The target is GABA permease from Actinomycetes, possibly a single domain of it.

Target sequence: MTRYLVVAHETVTNPELLKQVRAVREQDREAEFVLLVPATPVRHLLFRRGDERDADVAAHKLADRARTLFAKRGVPLSDVRVGAPDPIEAIDGEVERNPGYAGFIISTLPEEKSRWLRMDLPRAVGAKYGLPVHHVVATQDYTLGDLP

Starting minibinder sequence: SEYEEKKAAREAMYARLHDELEELADRYGALSVTPSIEAHGDSAEDLSYKVTLNGDPEDITEDFLAEARALVKEYAAQ

Predicted structure:
């Protein structure tokens, strides 16, 4: 059994992530995927910036939604977990509790919008663990309009 | 400040729009879709908000998109 740790937050439902997971599974037919959602504070909703408890609720909602989506799209996750708000801390905790990951799939927003990219998260994880890191950048937005 | 008061009032109103867009996505079964409302501008004169949907094109149907745009237009008129 070859386990990959998928790390994502708000981008977890983006089609580029699912596409990458499928690509990994095509090259490794024994691959299993565990999703880790760090409880990162919600930053895209100005009114939902909240304490740590609100961030935890949001992460669990994303995790539940991701489990349903991946199953519907034919790539079921073997497990889904919520971790610490800091993504490095979340990854460290997960790997400590469940050692033996073969690699990582890290999903971020584009550079100009991504705190995780400004942290250089994919490179830091790759350097720390010496394992393959598949970095996925979320794309696709549809403009609905402007508000005053 | 005038800017901060304007921003707070607008964001309180637009929080409801965000919730309505999420509810709309749920009604269409659009599991991949996430709405975003982002503030732009550094002064009361320049303050504006951009509303987008992020998600799988397969989940963004013509009917869904039309209703989402109508909701945004409704809030823009207030």
């Amino acid at each position: 059994m070859t386990r990959y740790l998928v790390v994502a937050h708000e981008t977890v439902t983006n089609p580029e992530l699912l596409k990458q997971v499928r690509a990994v599974r095509e090259q490794d037919r024994e691959a299993e995927f565990v999703l880790l959602v760090p409880a990162t504070p919600v930053r895209h909703l100005l009114f939902r910036r909240g304490d740590e408890r609100d961030a935890d609720v949001a992460a669990h909602k994303l995790a539940d939604r991701a489990r349903t989506l991946f199953a519907k799209r034919g790539v079921p996750l073997s497990d889904v977990r919520v971790g610490a708000p800091d993504p490095i801390e979340a990854i460290d905790g997960e790997v400590e509790r469940n050692p033996g990951y073969a690699g990582f799939i890290i999903s971020t927003l584009p550079e100009e919008k991504s705190r995780w990219l400004r942290m250089d998260l994919p490179r830091a994880v790759g350097a720390k663990y010496g394992l393959p890191v598949h970095h996925v950048v979320a794309t696709q937005d549809y403009t609905l309009g402007d508000l005053p | 400040s005038e800017y901060e008061e304007k921003k707070a009032a607008r964001e309180a109103m637009y929080a409801r729009l965000h919730d309505e867009l999420e509810e709309l996505a749920d009604r269409y079964g659009a599991l991949s879709v996430t709405p975003s409302i982002e503030a732009h501008g550094d002064s009361a004169e320049d303050l504006s908000y951009k509303v987008t949907l992020n998600g799988d094109p397969e989940d963004i149907t013509e009917d869904f998109l039309a209703e989402a745009r109508a909701l945004v237009k409704e809030y823009a008129a207030q």

All structures and effects on binding described here are computational predictions rather than measurements.

The first trial evaluates the binder mutations Leu47Ala and Arg69Ile, which are predicted to hurt binding. Leu47, in a loop, only grazes target Pro148, whereas Arg69, on the second helix, lies against target Leu144 and hydrogen-bonds to the backbone of target Thr143. Isoleucine cannot form that side-chain bond, but the variant has no reliable bound structure from which to judge either mutation.

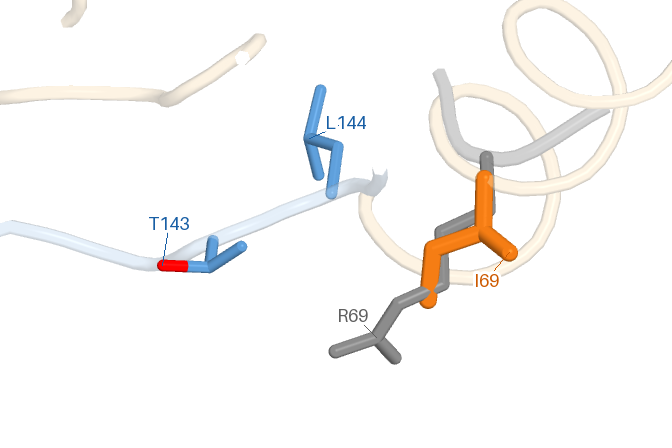
Arg69Ile beside target Thr143 and Leu144, with the old side chain gray, the new one orange and target residues blue. Throughout, dashed lines are the polar contacts of just the one model drawn; a bond that most other predictions lack is treated as absent in the text.

Predicted binding after Glu22Lys and Val51Ile is weaker. Glu22, on the first helix, forms a salt bridge with target Lys61, and Val51, on the second strand, pairs with the backbone of target Leu144 and Gly145. No dependable complex emerges; charge repulsion and crowding of the paired strands are both plausible causes.

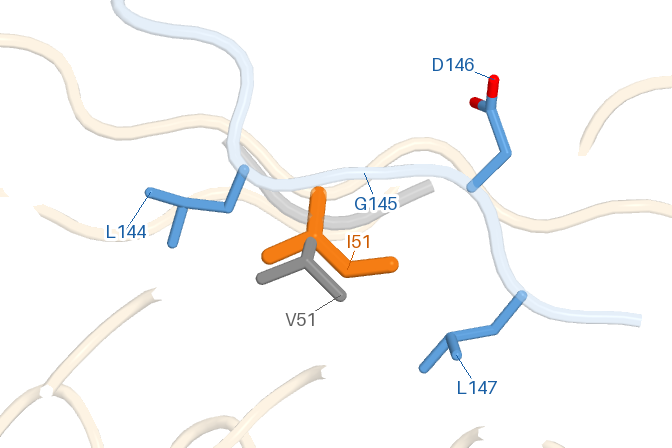
Val51Ile beside target Leu144, Gly145, Asp146 and Leu147.

The Glu11Leu and His18Phe variant is expected to associate about as readily as the parent sequence, which is retained. On the first helix, Phe18 rests against target His44 and Leu45, while position 11 keeps target Phe47 but loses target Leu46. Gain and loss may offset each other.

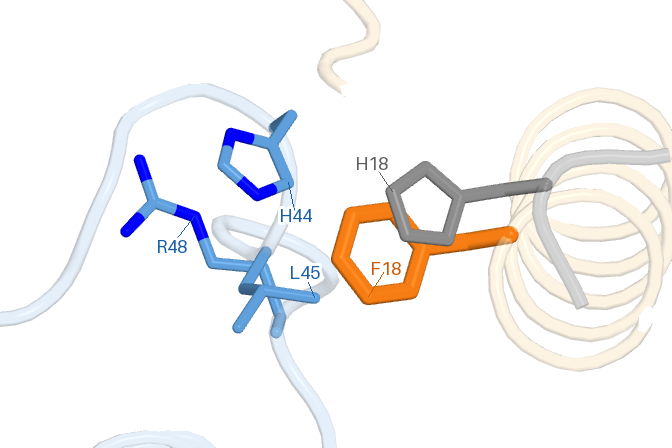
His18Phe beside target His44, Leu45 and Arg48.

The next trial tests Arg10Met with Glu11Asp, predicted neither to help nor to hurt, and not adopted. Methionine gives up the hydrogen bond to the backbone of target Pro148, and the shorter aspartate leaves target Leu46 and Phe47. Binder Arg69 also loses its contacts, suggesting that none of these interactions is essential.

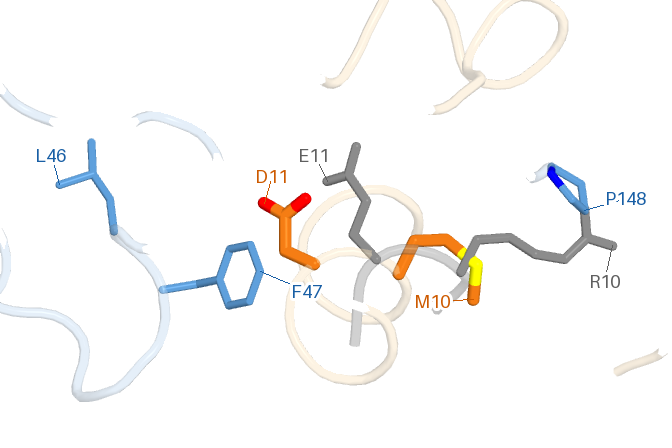
Glu11Asp and Arg10Met beside target Leu46, Phe47 and Pro148.

Modelled binding after Asn54Asp and Arg69Leu is weaker, and the binder cannot be placed with confidence. Asn54, on the second strand, lies against target Asp141, which an aspartate might repel. Arg69 has again become hydrophobic, although lost hydrogen bonding is a doubtful explanation, since the previous trial tolerates it.

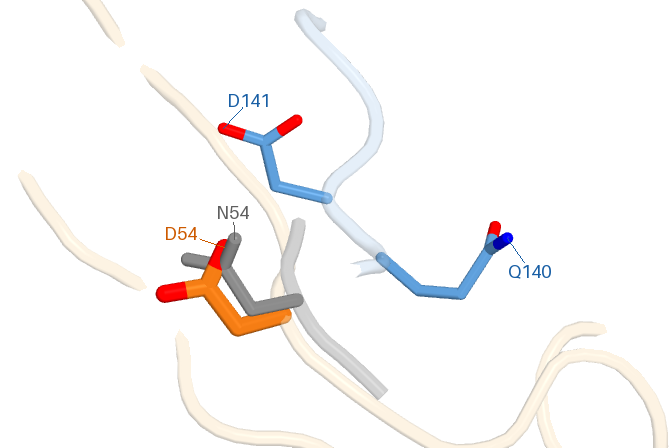
Asn54Asp beside target Gln140 and Asp141.

With Glu11Asp and Leu65Trp, the binder is predicted to associate more readily, and this variant becomes the parent sequence. Leu65, on the second helix, scarcely reaches target Leu144, whereas the broad indole of tryptophan covers both it and target Tyr142. Asp11 retains only target Phe47, and binder Gly55 gains a backbone bond to target Gln140. Better burial of the target's hydrophobic side chains is a plausible cause, although neither mutation is tested alone.

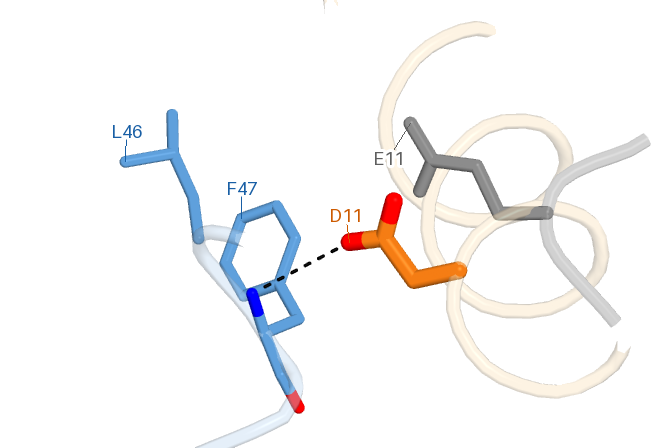
Glu11Asp beside target Leu46 and Phe47.

Asp19Glu and Leu53Val together are computed to hurt binding severely, leaving no credible complex. Asp19, on the first helix, forms a salt bridge with target Arg48. Leu53, on the second strand, pairs with the backbone of target Tyr142 and contacts target Leu144. Glutamate preserves the charge, while the shorter valine may leave a cavity.

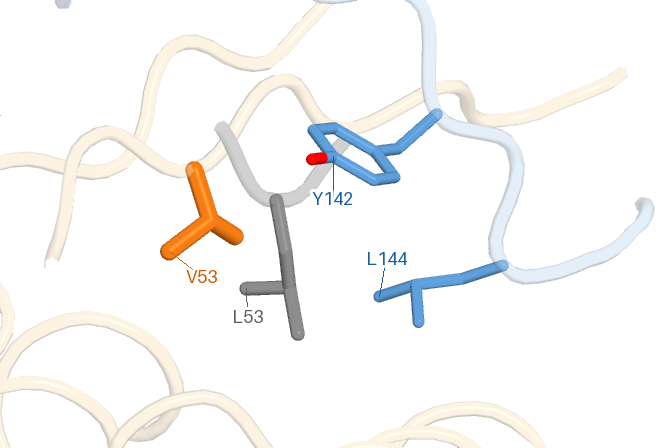
Leu53Val beside target Tyr142 and Leu144.

Predicted binding after Tyr14Trp and Asp59Ala is much weaker, again without a reliable structure. Tyr14, on the first helix, lies against target Leu147 and hydrogen-bonds to the backbone of target Pro148, while the loop residue Asp59 forms a salt bridge with target Arg73. Losing either the hydroxyl or the charge could be responsible.

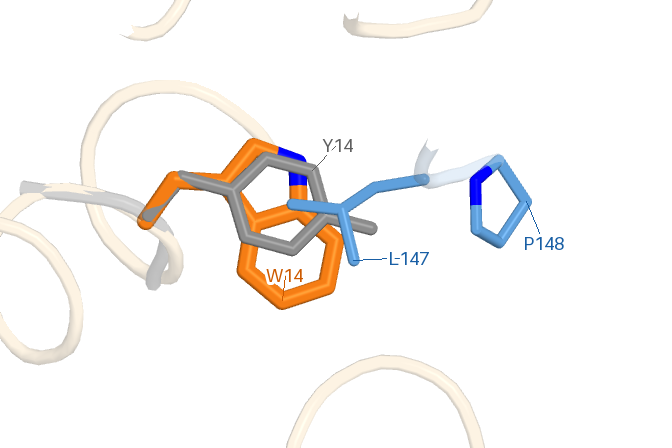
Tyr14Trp, laid onto the parent sequence's pose, beside target Leu147 and Pro148.

The Thr34Leu and Ser36Arg variant is expected to associate more readily and replaces the parent sequence. On the first strand, position 34 exchanges a hydrogen bond to target Thr13 for nonpolar contact with it. Ser36 has no stable partner, but the long, positive arginine forms a salt bridge with target Glu10 and rests on target His44. Binder Ile37 also pairs with the backbone of target Leu45, so the gain may reflect wider engagement of this strand.

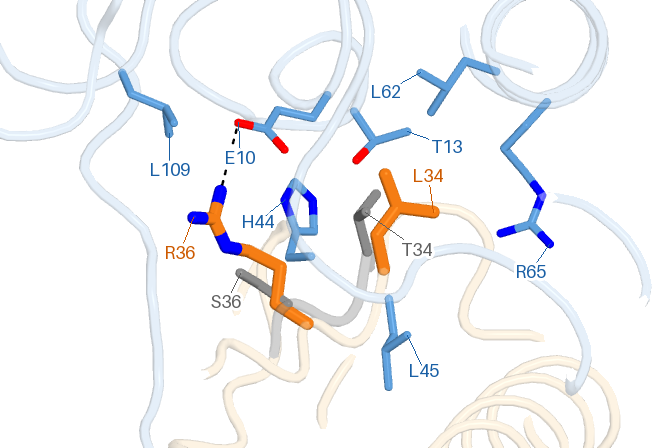
Thr34Leu and Ser36Arg among target Glu10, Thr13, His44, Leu45, Leu62, Arg65 and Leu109.

Evaluation of Arg16Lys with Pro35Leu predicts a loss of binding. Position 16, on the first helix, has no lasting target contact in either form. Position 35, on the first strand, shifts from grazing target Leu45 and Leu46 to grazing target Leu144, and binder His18, Leu21 and Leu34 lose contacts as others form. Proline's rigidity may help to position this strand.

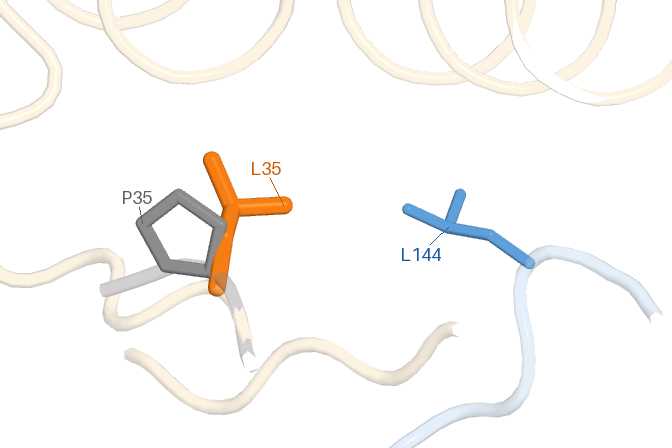
Pro35Leu beside target Leu144.

After Tyr49Leu and Leu53Lys, computed binding is far weaker, with no trustworthy placement. Both positions pair with the target's terminal strand, Tyr49 covering target Leu147 and Leu53 contacting target Leu144. Backbone bonds do not require a particular side chain, so the loss of aromatic surface or a charge in this hydrophobic patch is the likelier cause.

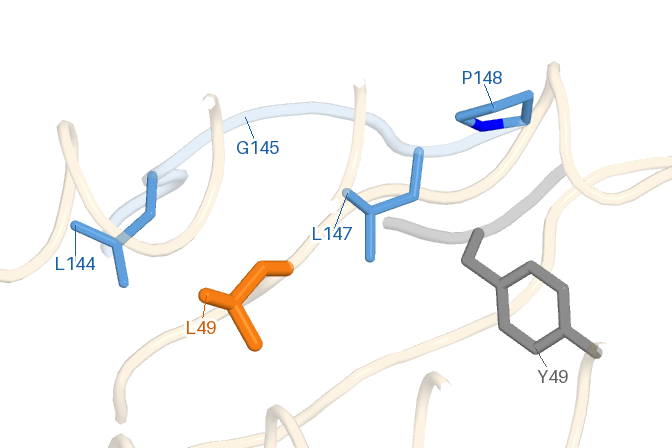
Tyr49Leu, laid onto the parent sequence's pose, beside target Leu144, Gly145, Leu147 and Pro148.

Carrying Tyr14Ala and Gly55Lys, the binder is predicted to associate far less readily. Ala14 touches target Phe47 but abandons target Leu147 and Pro148. In the loop, Gly55 sits close to target Thr13, Asn14, Pro15, Gln140 and Tyr142, and its replacement lies against the last of these. Binder Ile37 loses its backbone pairing too. A missing aromatic anchor or a strained loop could each explain the decline.

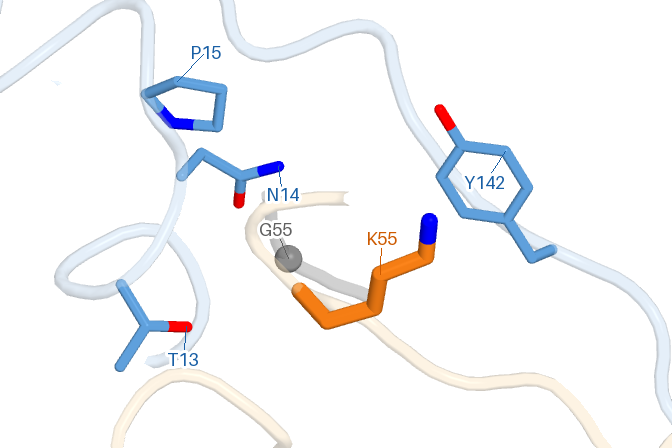
Gly55Lys beside target Thr13, Asn14, Pro15 and Tyr142.

The following trial combines Asp19Gln and Ser32Thr, which are predicted to hurt binding greatly. The neutral Gln19 draws away from target Arg48, while Thr32, in a loop, preserves serine's backbone bond to target Thr13 and its contact with target Leu69. These small changes do not explain so large a loss.

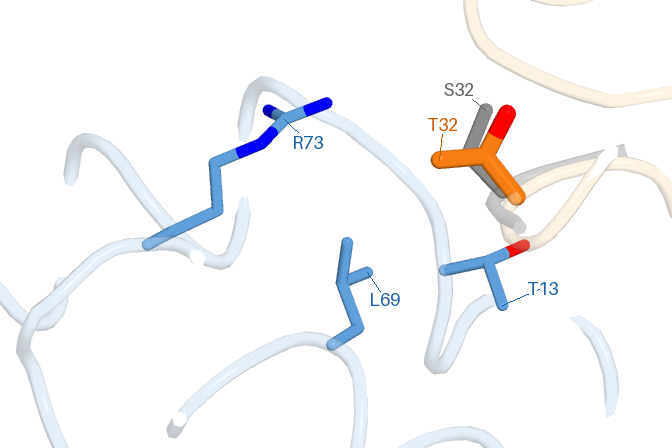
Ser32Thr beside target Thr13, Leu69 and Arg73.

Expected binding after Arg36Phe and Thr52Gln is much weaker, and no convincing complex forms. Phenylalanine cannot make the salt bridge with target Glu10. Thr52, on the second strand, lies across target Asp141, Tyr142 and Thr143, where the longer, more flexible glutamine may fit poorly.

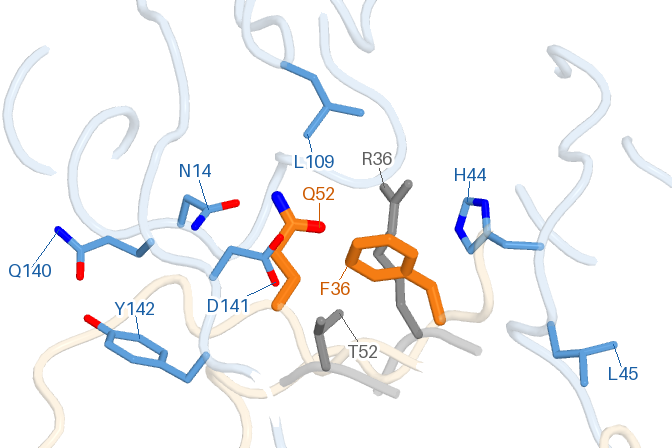
Thr52Gln and Arg36Phe, laid onto the parent sequence's pose, near target Asn14, His44, Leu45, Leu109, Gln140, Asp141 and Tyr142.

The Leu34Asn and Arg36Phe variant is modelled to associate less readily than the parent sequence. Asn34 hydrogen-bonds to target Thr13, Arg65 and the backbone of Glu10, and Phe36 lies against target Glu10 and Leu109. However, the salt bridge and the backbone pairing of binder Ile37 disappear. Both Phe36 variants are consistent with a preference for positive charge here, though neither isolates it.

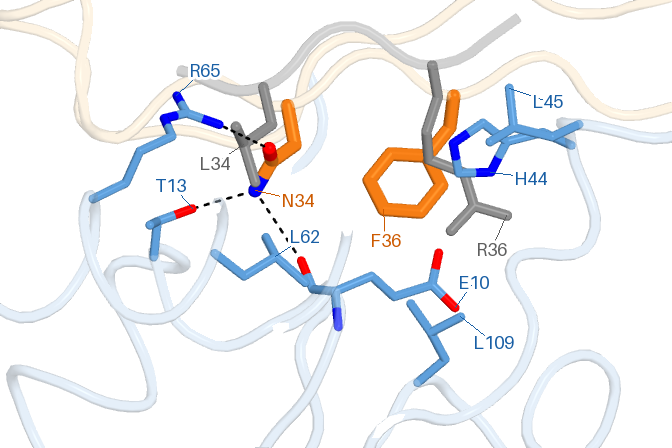
Arg36Phe and Leu34Asn among target Glu10, Thr13, His44, Leu45, Leu62, Arg65 and Leu109.

Testing Leu21Val with Asn54Leu predicts improved binding, and both are carried forward. The smaller Val21, on the first helix, withdraws from target Leu144. Position 54 trades hydrogen bonds with target Asn14 and Gln140 for contact with target Glu10 and Leu109, and binder Arg36 now also reaches target Leu109. This new packing may outweigh the losses, which include the backbone pairing of binder Ile37.

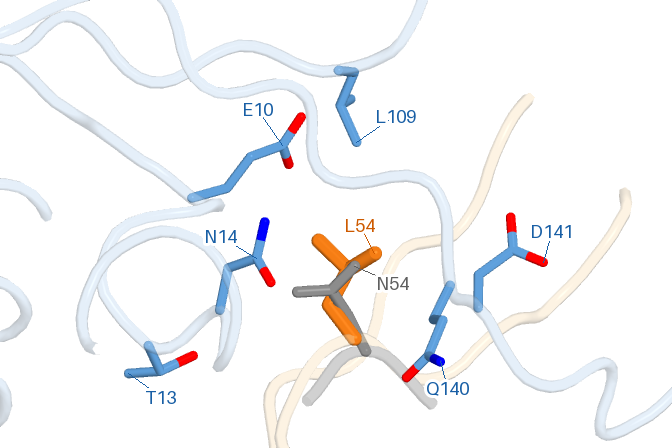
Asn54Leu among target Glu10, Thr13, Asn14, Leu109, Gln140 and Asp141.

Predicted binding after Asp46Thr and Thr52Ser is about the same, so the parent sequence stands. Loop position 46 stays clear of the target. Serine keeps target Asp141 but loses target Tyr142 and Thr143, while binder Leu54 gains contact with target Asp141, suggesting that threonine's methyl group is dispensable.

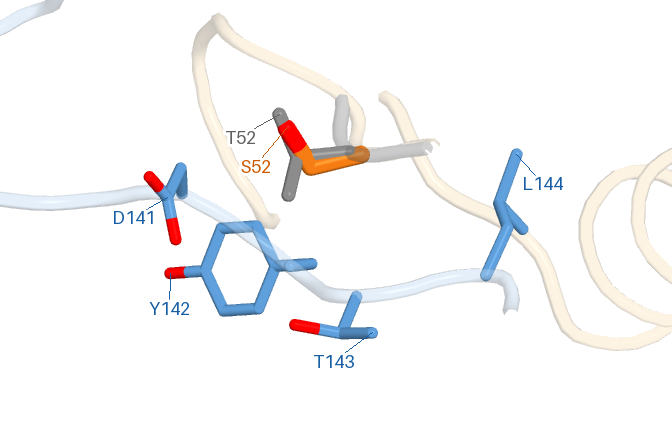
Thr52Ser beside target Asp141, Tyr142, Thr143 and Leu144.

The best design overall carries Glu11Asp, Leu21Val, Thr34Leu, Ser36Arg, Asn54Leu and Leu65Trp. It has a confidently modelled interface and is predicted to bind far better than the starting design.

Final sequence: SEYEEKKAARDAMYARLHDEVEELADRYGALSVLPRIEAHGDSAEDLSYKVTLLGDPEDITEDFWAEARALVKEYAAQ

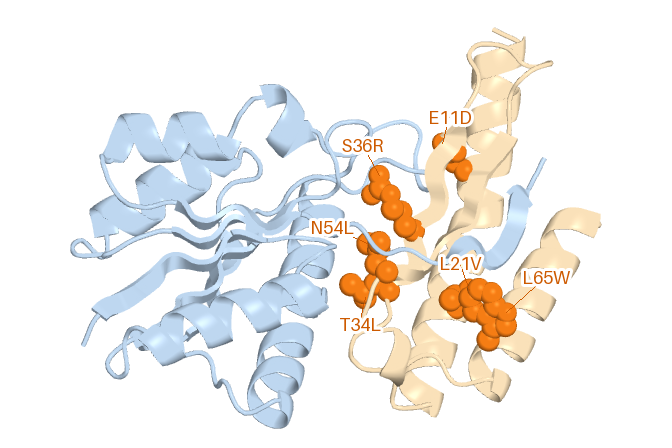
The final complex, with the target pale blue, the binder pale orange and side chains that differ from the start as orange spheres.

The predictions favor a binder that pairs with the target's terminal strand, from Tyr142 to Leu147, through the backbones of binder Tyr49, Val51 and Leu53. They favor covering the hydrophobic side chains of that target strand with these residues and with aromatic rings at binder positions 14 and 65. Around this core, the preferred design places binder Glu22, Asp26, Asp56 and Asp59 opposite target Lys61, Arg65 and Arg73, and binder Arg36 opposite target Glu10. It has leucine at binder positions 34 and 54, and a small polar residue at 52.

Because mutations come in pairs, individual preferences remain inferences. The predictions nevertheless argue against shortening or charging binder Leu53, replacing binder Tyr14, Asp19, Pro35 or Gly55, making binder Arg69 hydrophobic, or removing the charges that complement the target.